Interviewer: The target is single-stranded DNA-binding protein from Ignavibacteriota: MAISLNRVTLIGNLGADPDMKSIPQGNSVCTISLATTDSYKDKSGEFKETTEWHRIVFWDSLADLASKYLKKGSKIYVEGKLKHRSYEKDGITRYMTEIQARSMIMLSKEVEGTPYQKSASPEPETFDDASFSDTTAAAAEDDIPF

The starting minibinder is: SAAYRFFRAVPLDELARFLREEGYSPGNQFRYLGIARLIQAGILTEELYRRVLADQEDDNQRVRRRFLARNQ

Folding the sequences together gives this model.
């Protein structure tokens, strides 16, 4: 039981394809870079944009889900906790902040595995978002605790 | 938006069954259910929805129309 609150919620876009790895204990770990962009008006009335980059780490079933469905540009909602860590490289202590994801919701359209090339025009009158692939990984672990 | 209000009101189990029976891909099933869950949890307000999901509004309206046409 936690005696404090450490929670981060973000909506943003992936900056690169997920980086999937297995560690020696056999766990899966997947890391992404997520961009969040704010806009504001400066004193002269001009719109300015700032982008913050976030390192998100997914473990086990979330790692599998992220690696299967996310790609550069994917938009997601992620909830997790801040993890500050350090490591040494070449005698120098380096610091980083990661977000250990607890849940993730895809917010961009899935495009993999569909052979809908005949509808290359911008907007066909009939939609064809029908799924023809029933992968067990996609259907397996979705019990998100929202 | 009519799509936002639809996702706010639809029972999640009915939406899940509809998406599966209409043959949506597993990833798109999770996406539409996820949008509905965030809206119903109050995390995705209508203003935030319009800001971050504007590029998907047409797709979201199509889900709404298909659901309503099938379930009267």
């Amino acid at each position: 039981m936690a005696i404090s609150l450490n929670r981060v919620t973000l909506i943003g876009n992936l900056g690169a394809d997920p980086d999937m790895k297995s560690i020696p204990q056999g766990n899966s770990v997947c890391t992404i870079s997520l961009a969040t962009t704010d806009s504001y008006k400066d004193k002269s009335g001009e719109f300015k944009e700032t982008t913050e980059w976030h390192r998100i780490v997914f473990w086990d079933s979330l790692a599998d889900l992220a690696s299967k469905y996310l790609k550069k540009g994917s938009k997601i909602y992620v909830e997790g906790k801040l993890k500050h860590r350090s490591y040494e490289k070449d005698g120098i202590t380096r610091y980083m902040t990661e977000i250990q994801a607890r849940s993730m919701i895809m917010l961009s359209k899935e495009v993999e595995g569909t052979p809908y090339q005949k509808s290359a025009s911008p907007e066909p009158e009939t939609f064809d978002d029908a799924s023809f692939s029933d992968t067990t990984a996609a259907a397996a672990e979705d019990d998100i605790p929202f | 938006s009519a799509a936002y209000r639809f996702f706010r009101a639809v029972p999640l189990d009915e939406l899940a069954r509809f998406l599966r029976e209409e043959g949506y891909s597993p990833g798109n099933q999770f996406r539409y259910l996820g949008i509905a869950r965030l809206i119903q949890a109050g995390i995705l307000t209508e203003e935030l929805y319009r800001r971050v999901l504007a590029d998907q509004e047409d797709d979201n309206q199509r889900v709404r129309r298909r659901f309503l046409a099938r379930n009267q």

Designer: All structures and binding effects here are computed, not measured.

Interviewer: The first design combines G23I, S25T and R66F in the binder. S25 only grazes the target's E110, and the other two have no lasting contact. What happens?

Designer: Predicted affinity falls sharply, and no reliable pose emerges. Those sparse contacts don't explain the loss, so the starting binder remains the reference.

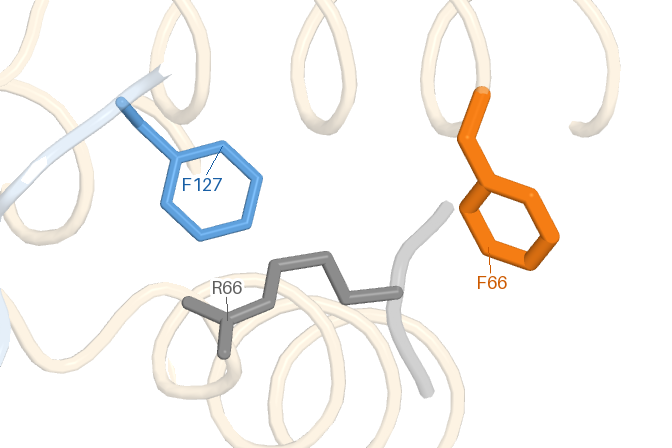
R66F is overlaid on the reference pose near target F127, with the old side chain gray, the new one orange and the target blue. Dashes in these pictures mark polar contacts in a single prediction; the text counts only contacts that most of the models share.

Interviewer: What about G34Y, I35M and L53M? G34 brushes the target's I105, L53 its L107, and I35 both.

Designer: They are predicted to be very damaging, leaving the binding mode uncertain. Tyrosine may need room that glycine doesn't, but the three effects can't be separated.

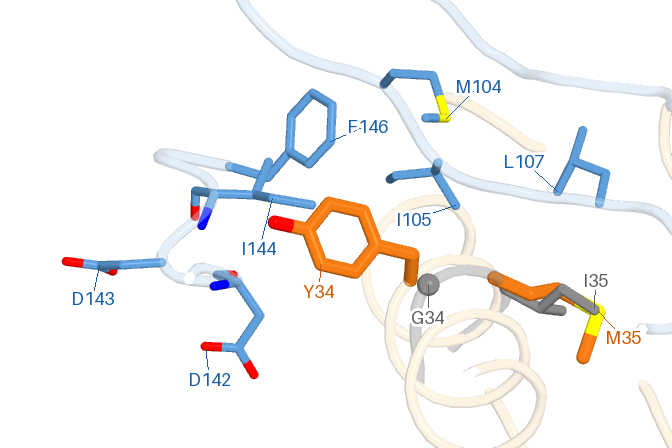
G34Y and I35M are overlaid near target M104, I105 and L107.

Interviewer: Next come R37P, L44D and D59N. R37 has no steady partner, L44 skims the target's I11, and D59 forms a salt bridge with its K109.

Designer: The combination is predicted to destabilize the complex severely, with no dependable pose. Proline could disrupt the third helix, aspartate puts charge near a hydrophobic residue, and asparagine can't form a salt bridge. Any might contribute.

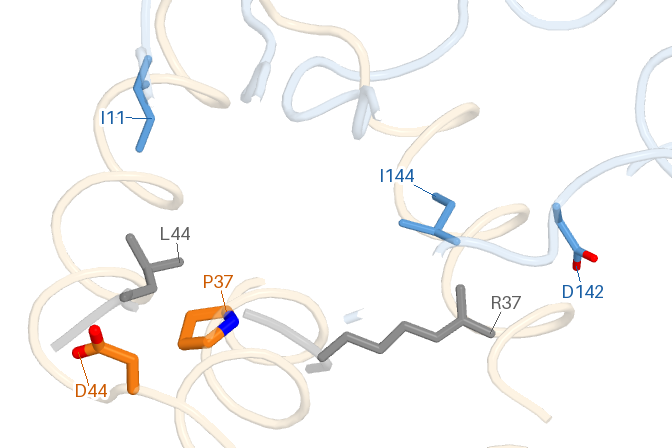
R37P and L44D are overlaid near target I11, D142 and I144.

Interviewer: And L38M, Q56E and R66Q? L38 packs against the target's Y77 and I105, Q56 hydrogen-bonds to its L107 backbone, and R66 has no regular contact.

Designer: Predicted affinity falls steeply, and the binder's placement is doubtful. Two interface residues change together, so this design can't assign blame.

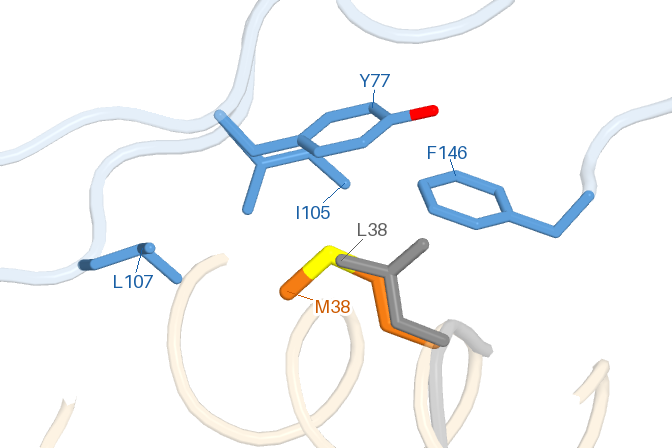
L38M is shown with target Y77, I105, L107 and F146.

Interviewer: How does F30N fare alone? F30, in the third helix, has no consistent target contact.

Designer: It is predicted to be tolerated, without a clear gain. The pose shifts and N30 rests against the target's A130, suggesting the aromatic ring is dispensable. The reference stands.

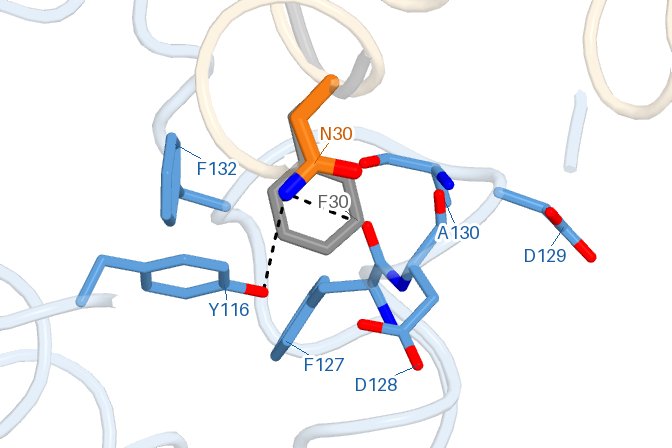
F30N is shown near target F127, A130 and F132, with the old binder overlaid on the new pose.

Interviewer: Take Y24L, L38Y and D59M. Y24 lacks a steady contact, while L38 and D59 meet the target's Y77, I105 and K109 as before.

Designer: This design is predicted to be damaging, and its pose is unreliable. Extra bulk at 38 or the missing charge at 59 could be responsible.

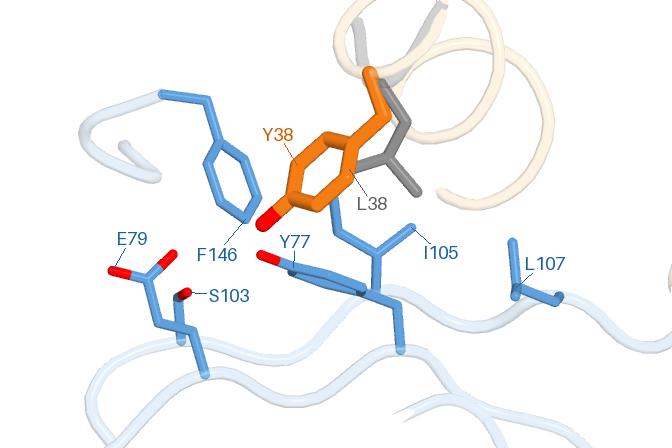
L38Y is overlaid near target Y77, E79, S103 and I105.

Interviewer: What of G27A, F30N and N60Y? G27's backbone hydrogen-bonds to the target's E110, while F30 and N60 have no settled partners.

Designer: Predicted affinity rises, and this becomes the reference. In a shifted pose, A27 packs against the target's Y69, N30 meets its M106, and Y60 hydrogen-bonds to its L107 backbone, a contact Q56 loses. The binder's I35 and L53 now press on L107, and its D55 forms a salt bridge with the target's K75.

Alanine may steady the helix while adding a small hydrophobic contact. Still, F30N alone was neutral in the predictions, and neither companion is isolated, so the credit is shared.

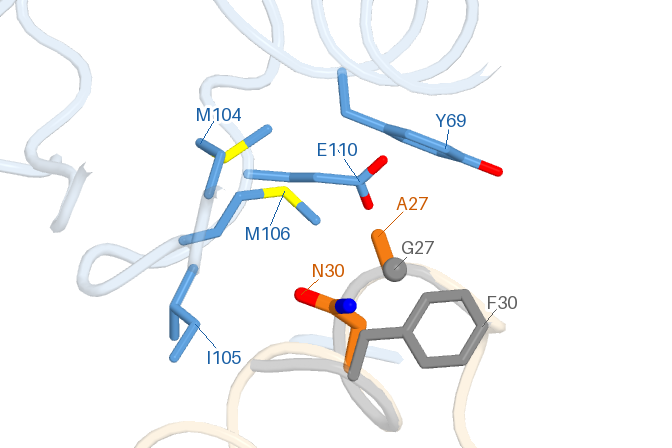
F30N and G27A are shown near target Y69, M104, M106 and E110, with the old binder overlaid.

Interviewer: Now L38Y by itself, replacing the leucine against the target's Y77 and I105?

Designer: It is predicted to destabilize the complex greatly, and no convincing pose remains. A large, rigid ring probably fits poorly against these strand residues.

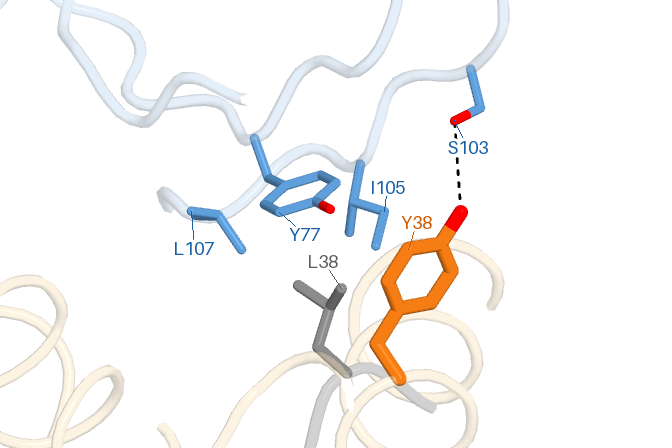
L38Y is shown with target Y77, S103, I105 and L107.

Interviewer: And L38M alone, at that same patch?

Designer: Predicted affinity again falls a long way. M38 still reaches Y77 and I105, but the pose moves and the binder's I43 picks up the target's F146. The contacts don't explain the loss; leucine's branched shape may matter beyond its hydrophobicity.

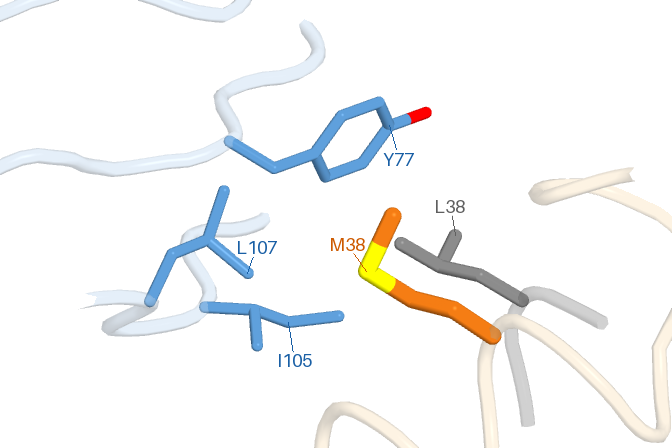
L38M is shown with target Y77, I105 and L107.

Interviewer: What does R62E do? R62, in the fifth helix, sits near the target's similarly charged K109.

Designer: Predicted affinity is about unchanged, so the reference stays. The pose shifts and E62 finds no lasting partner. The repulsion was perhaps too weak to matter.

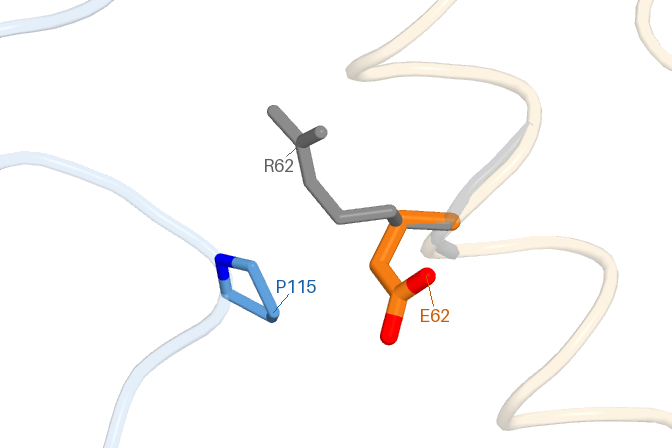
R62E is shown near target P115, with the old binder overlaid.

Interviewer: Consider Q56D. This loop glutamine now lies against the target's S108 and hydrogen-bonds to its K109 backbone.

Designer: The substitution is predicted to be tolerated, but isn't kept. The shorter D56 only grazes L107 and K109. As the binder moves, D55's salt bridge and Y60's hydrogen bond disappear, while N30 gains a bond to the target's M106 backbone, which may compensate.

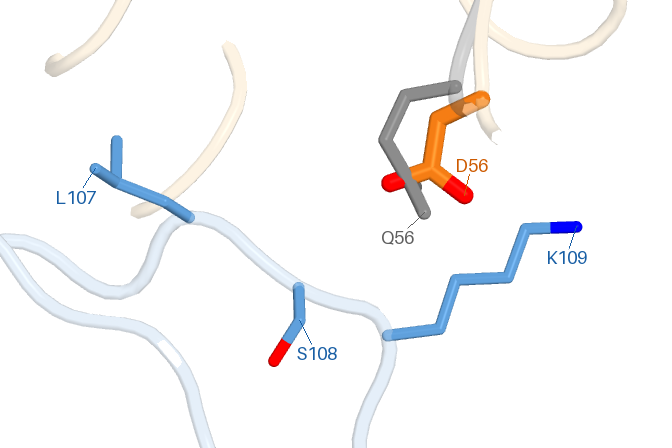
Q56D is shown near target L107, S108 and K109, with the old binder overlaid.

Interviewer: How about L53K? L53, in the fourth helix, packs against the target's L107.

Designer: It is predicted to be advantageous, and this design becomes the reference. K53 has no steady target contact, but the binder repositions. Its P26 meets the target's Y69, and N30 hydrogen-bonds to the backbones of M104 and M106. The binder's V52 and D55 lose their bonds to the target's K75, and Y60 loses its bond to L107.

The benefit seems indirect: giving up the leucine contact may let the third helix seat better.

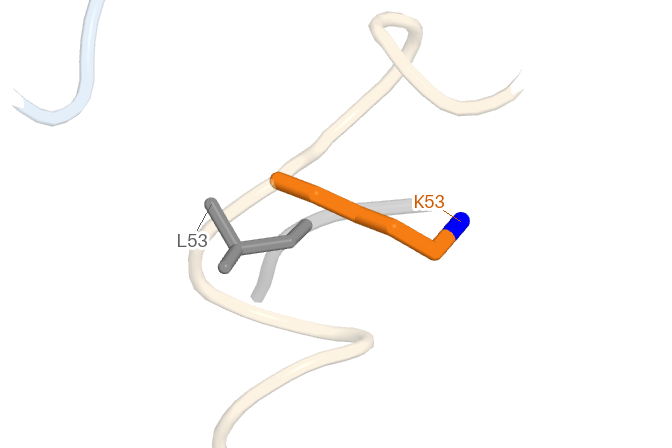
L53K is shown with the old binder overlaid and no target residue close enough to draw.

Interviewer: Next are I35L, R37L and L38T. I35 lightly touches the target's I105 and L107, R37 has no stable contact, and L38 sits against Y77 and I105.

Designer: Predicted affinity falls drastically, with no trustworthy pose. A small, polar threonine would plausibly underfill leucine's place, though the other substitutions may contribute.

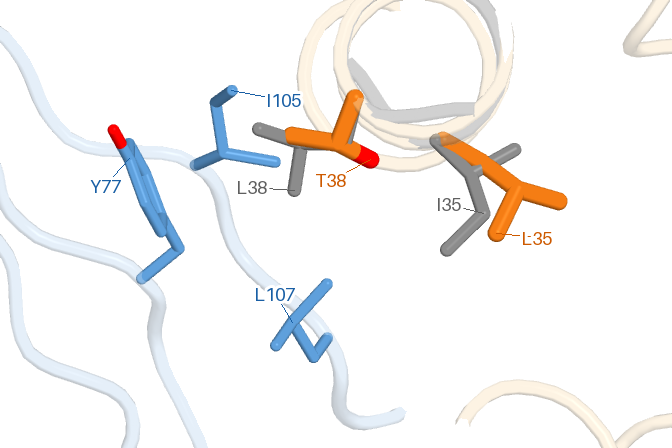
L38T and I35L are overlaid near target Y77, I105 and L107.

Interviewer: And Q56E alone? In this reference, Q56 hydrogen-bonds to the target's L107 backbone and lies against K109.

Designer: That is predicted to destabilize the complex. The pose shifts, and E56 stays against K109, bonding to that residue's backbone instead. Glutamate can't donate a hydrogen bond as glutamine can, which may matter. Yet aspartate can't either and was tolerated on the earlier reference, so length or context probably counts too.

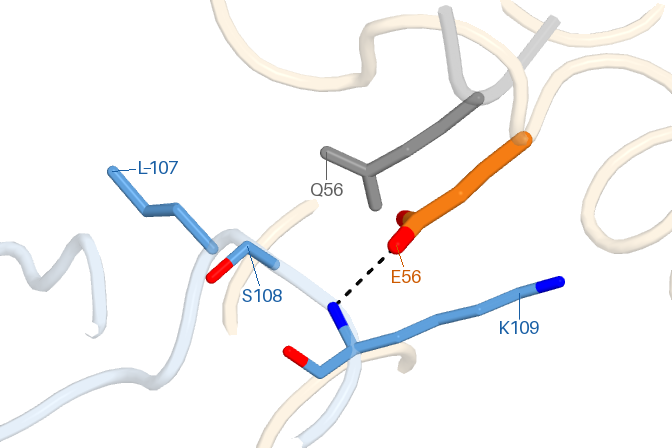
Q56E is shown with target L107, S108 and K109.

Interviewer: What about P26L, A27G and R31Q? P26 contacts the target's Y69; A27 its Y69, M106 and E110; and R31 its M106, L107 and K109.

Designer: Together they are predicted to be neutral, and the reference holds. L26 keeps Y69, G27 barely reaches alanine's partners, and Q31 retains only M106. In the shifted pose, N30 meets the target's L65 and Q56 bonds to its K109 backbone, possibly offsetting those losses.

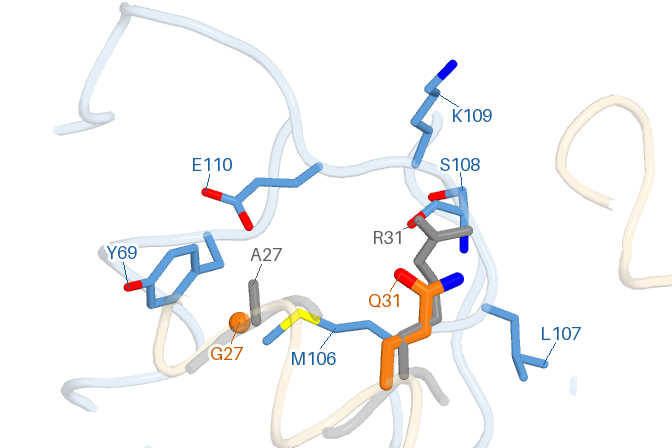
R31Q and A27G are shown with target Y69, M106, L107, K109 and E110.

Interviewer: And R31L, replacing that arginine along the target's M106, L107 and K109?

Designer: It is predicted to be highly damaging, and the pose becomes uncertain. Since glutamine was tolerated in combination, charge may matter less than a flexible chain with a polar tip.

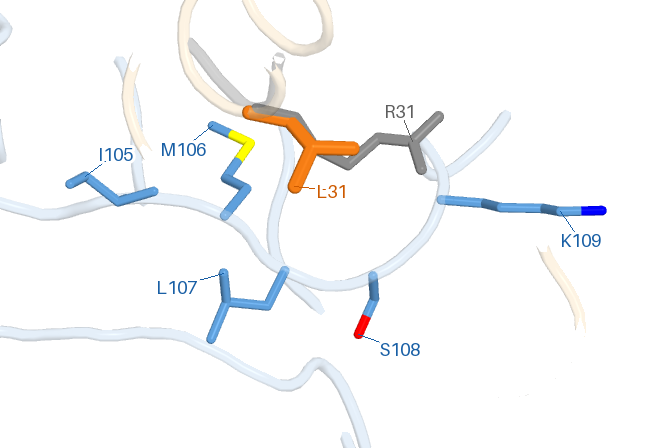
R31L is overlaid near target M106, L107, S108 and K109.

Interviewer: Which design is best overall?

Designer: The one carrying G27A, F30N, L53K and N60Y, with a confidently modelled interface and predicted affinity far above the start: SAAYRFFRAVPLDELARFLREEGYSPANQNRYLGIARLIQAGILTEELYRRVKADQEDDYQRVRRRFLARNQ

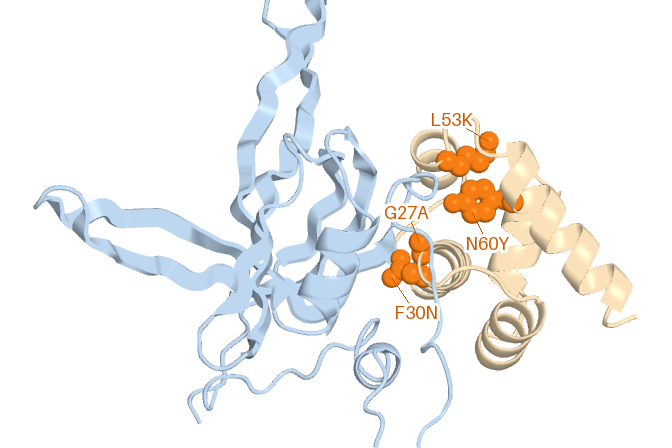
The final complex shows the target in pale blue, the binder in pale orange and the substituted side chains as orange spheres.

Interviewer: What does this target want from a binder?

Designer: The predictions favor hydrophobic packing on the target's strand residues, with hydrogen bonds to nearby backbone. The binder's L38 covers the target's Y77 and I105, with I43 also on Y77 and V52 on L107. P26 and A27 meet the target's Y69, though other residues are tolerated there in combination. N30 supplies an amide for the M104 and M106 backbone, and R31 a long side chain along M106, L107 and K109. At the target's loop, S25 hydrogen-bonds to E110, Q56 to the L107 backbone, and D59 pairs its negative charge with K109.

They also favor lysine over leucine at binder position 53, and avoiding methionine or tyrosine at 38, leucine at 31 and glutamate at 56.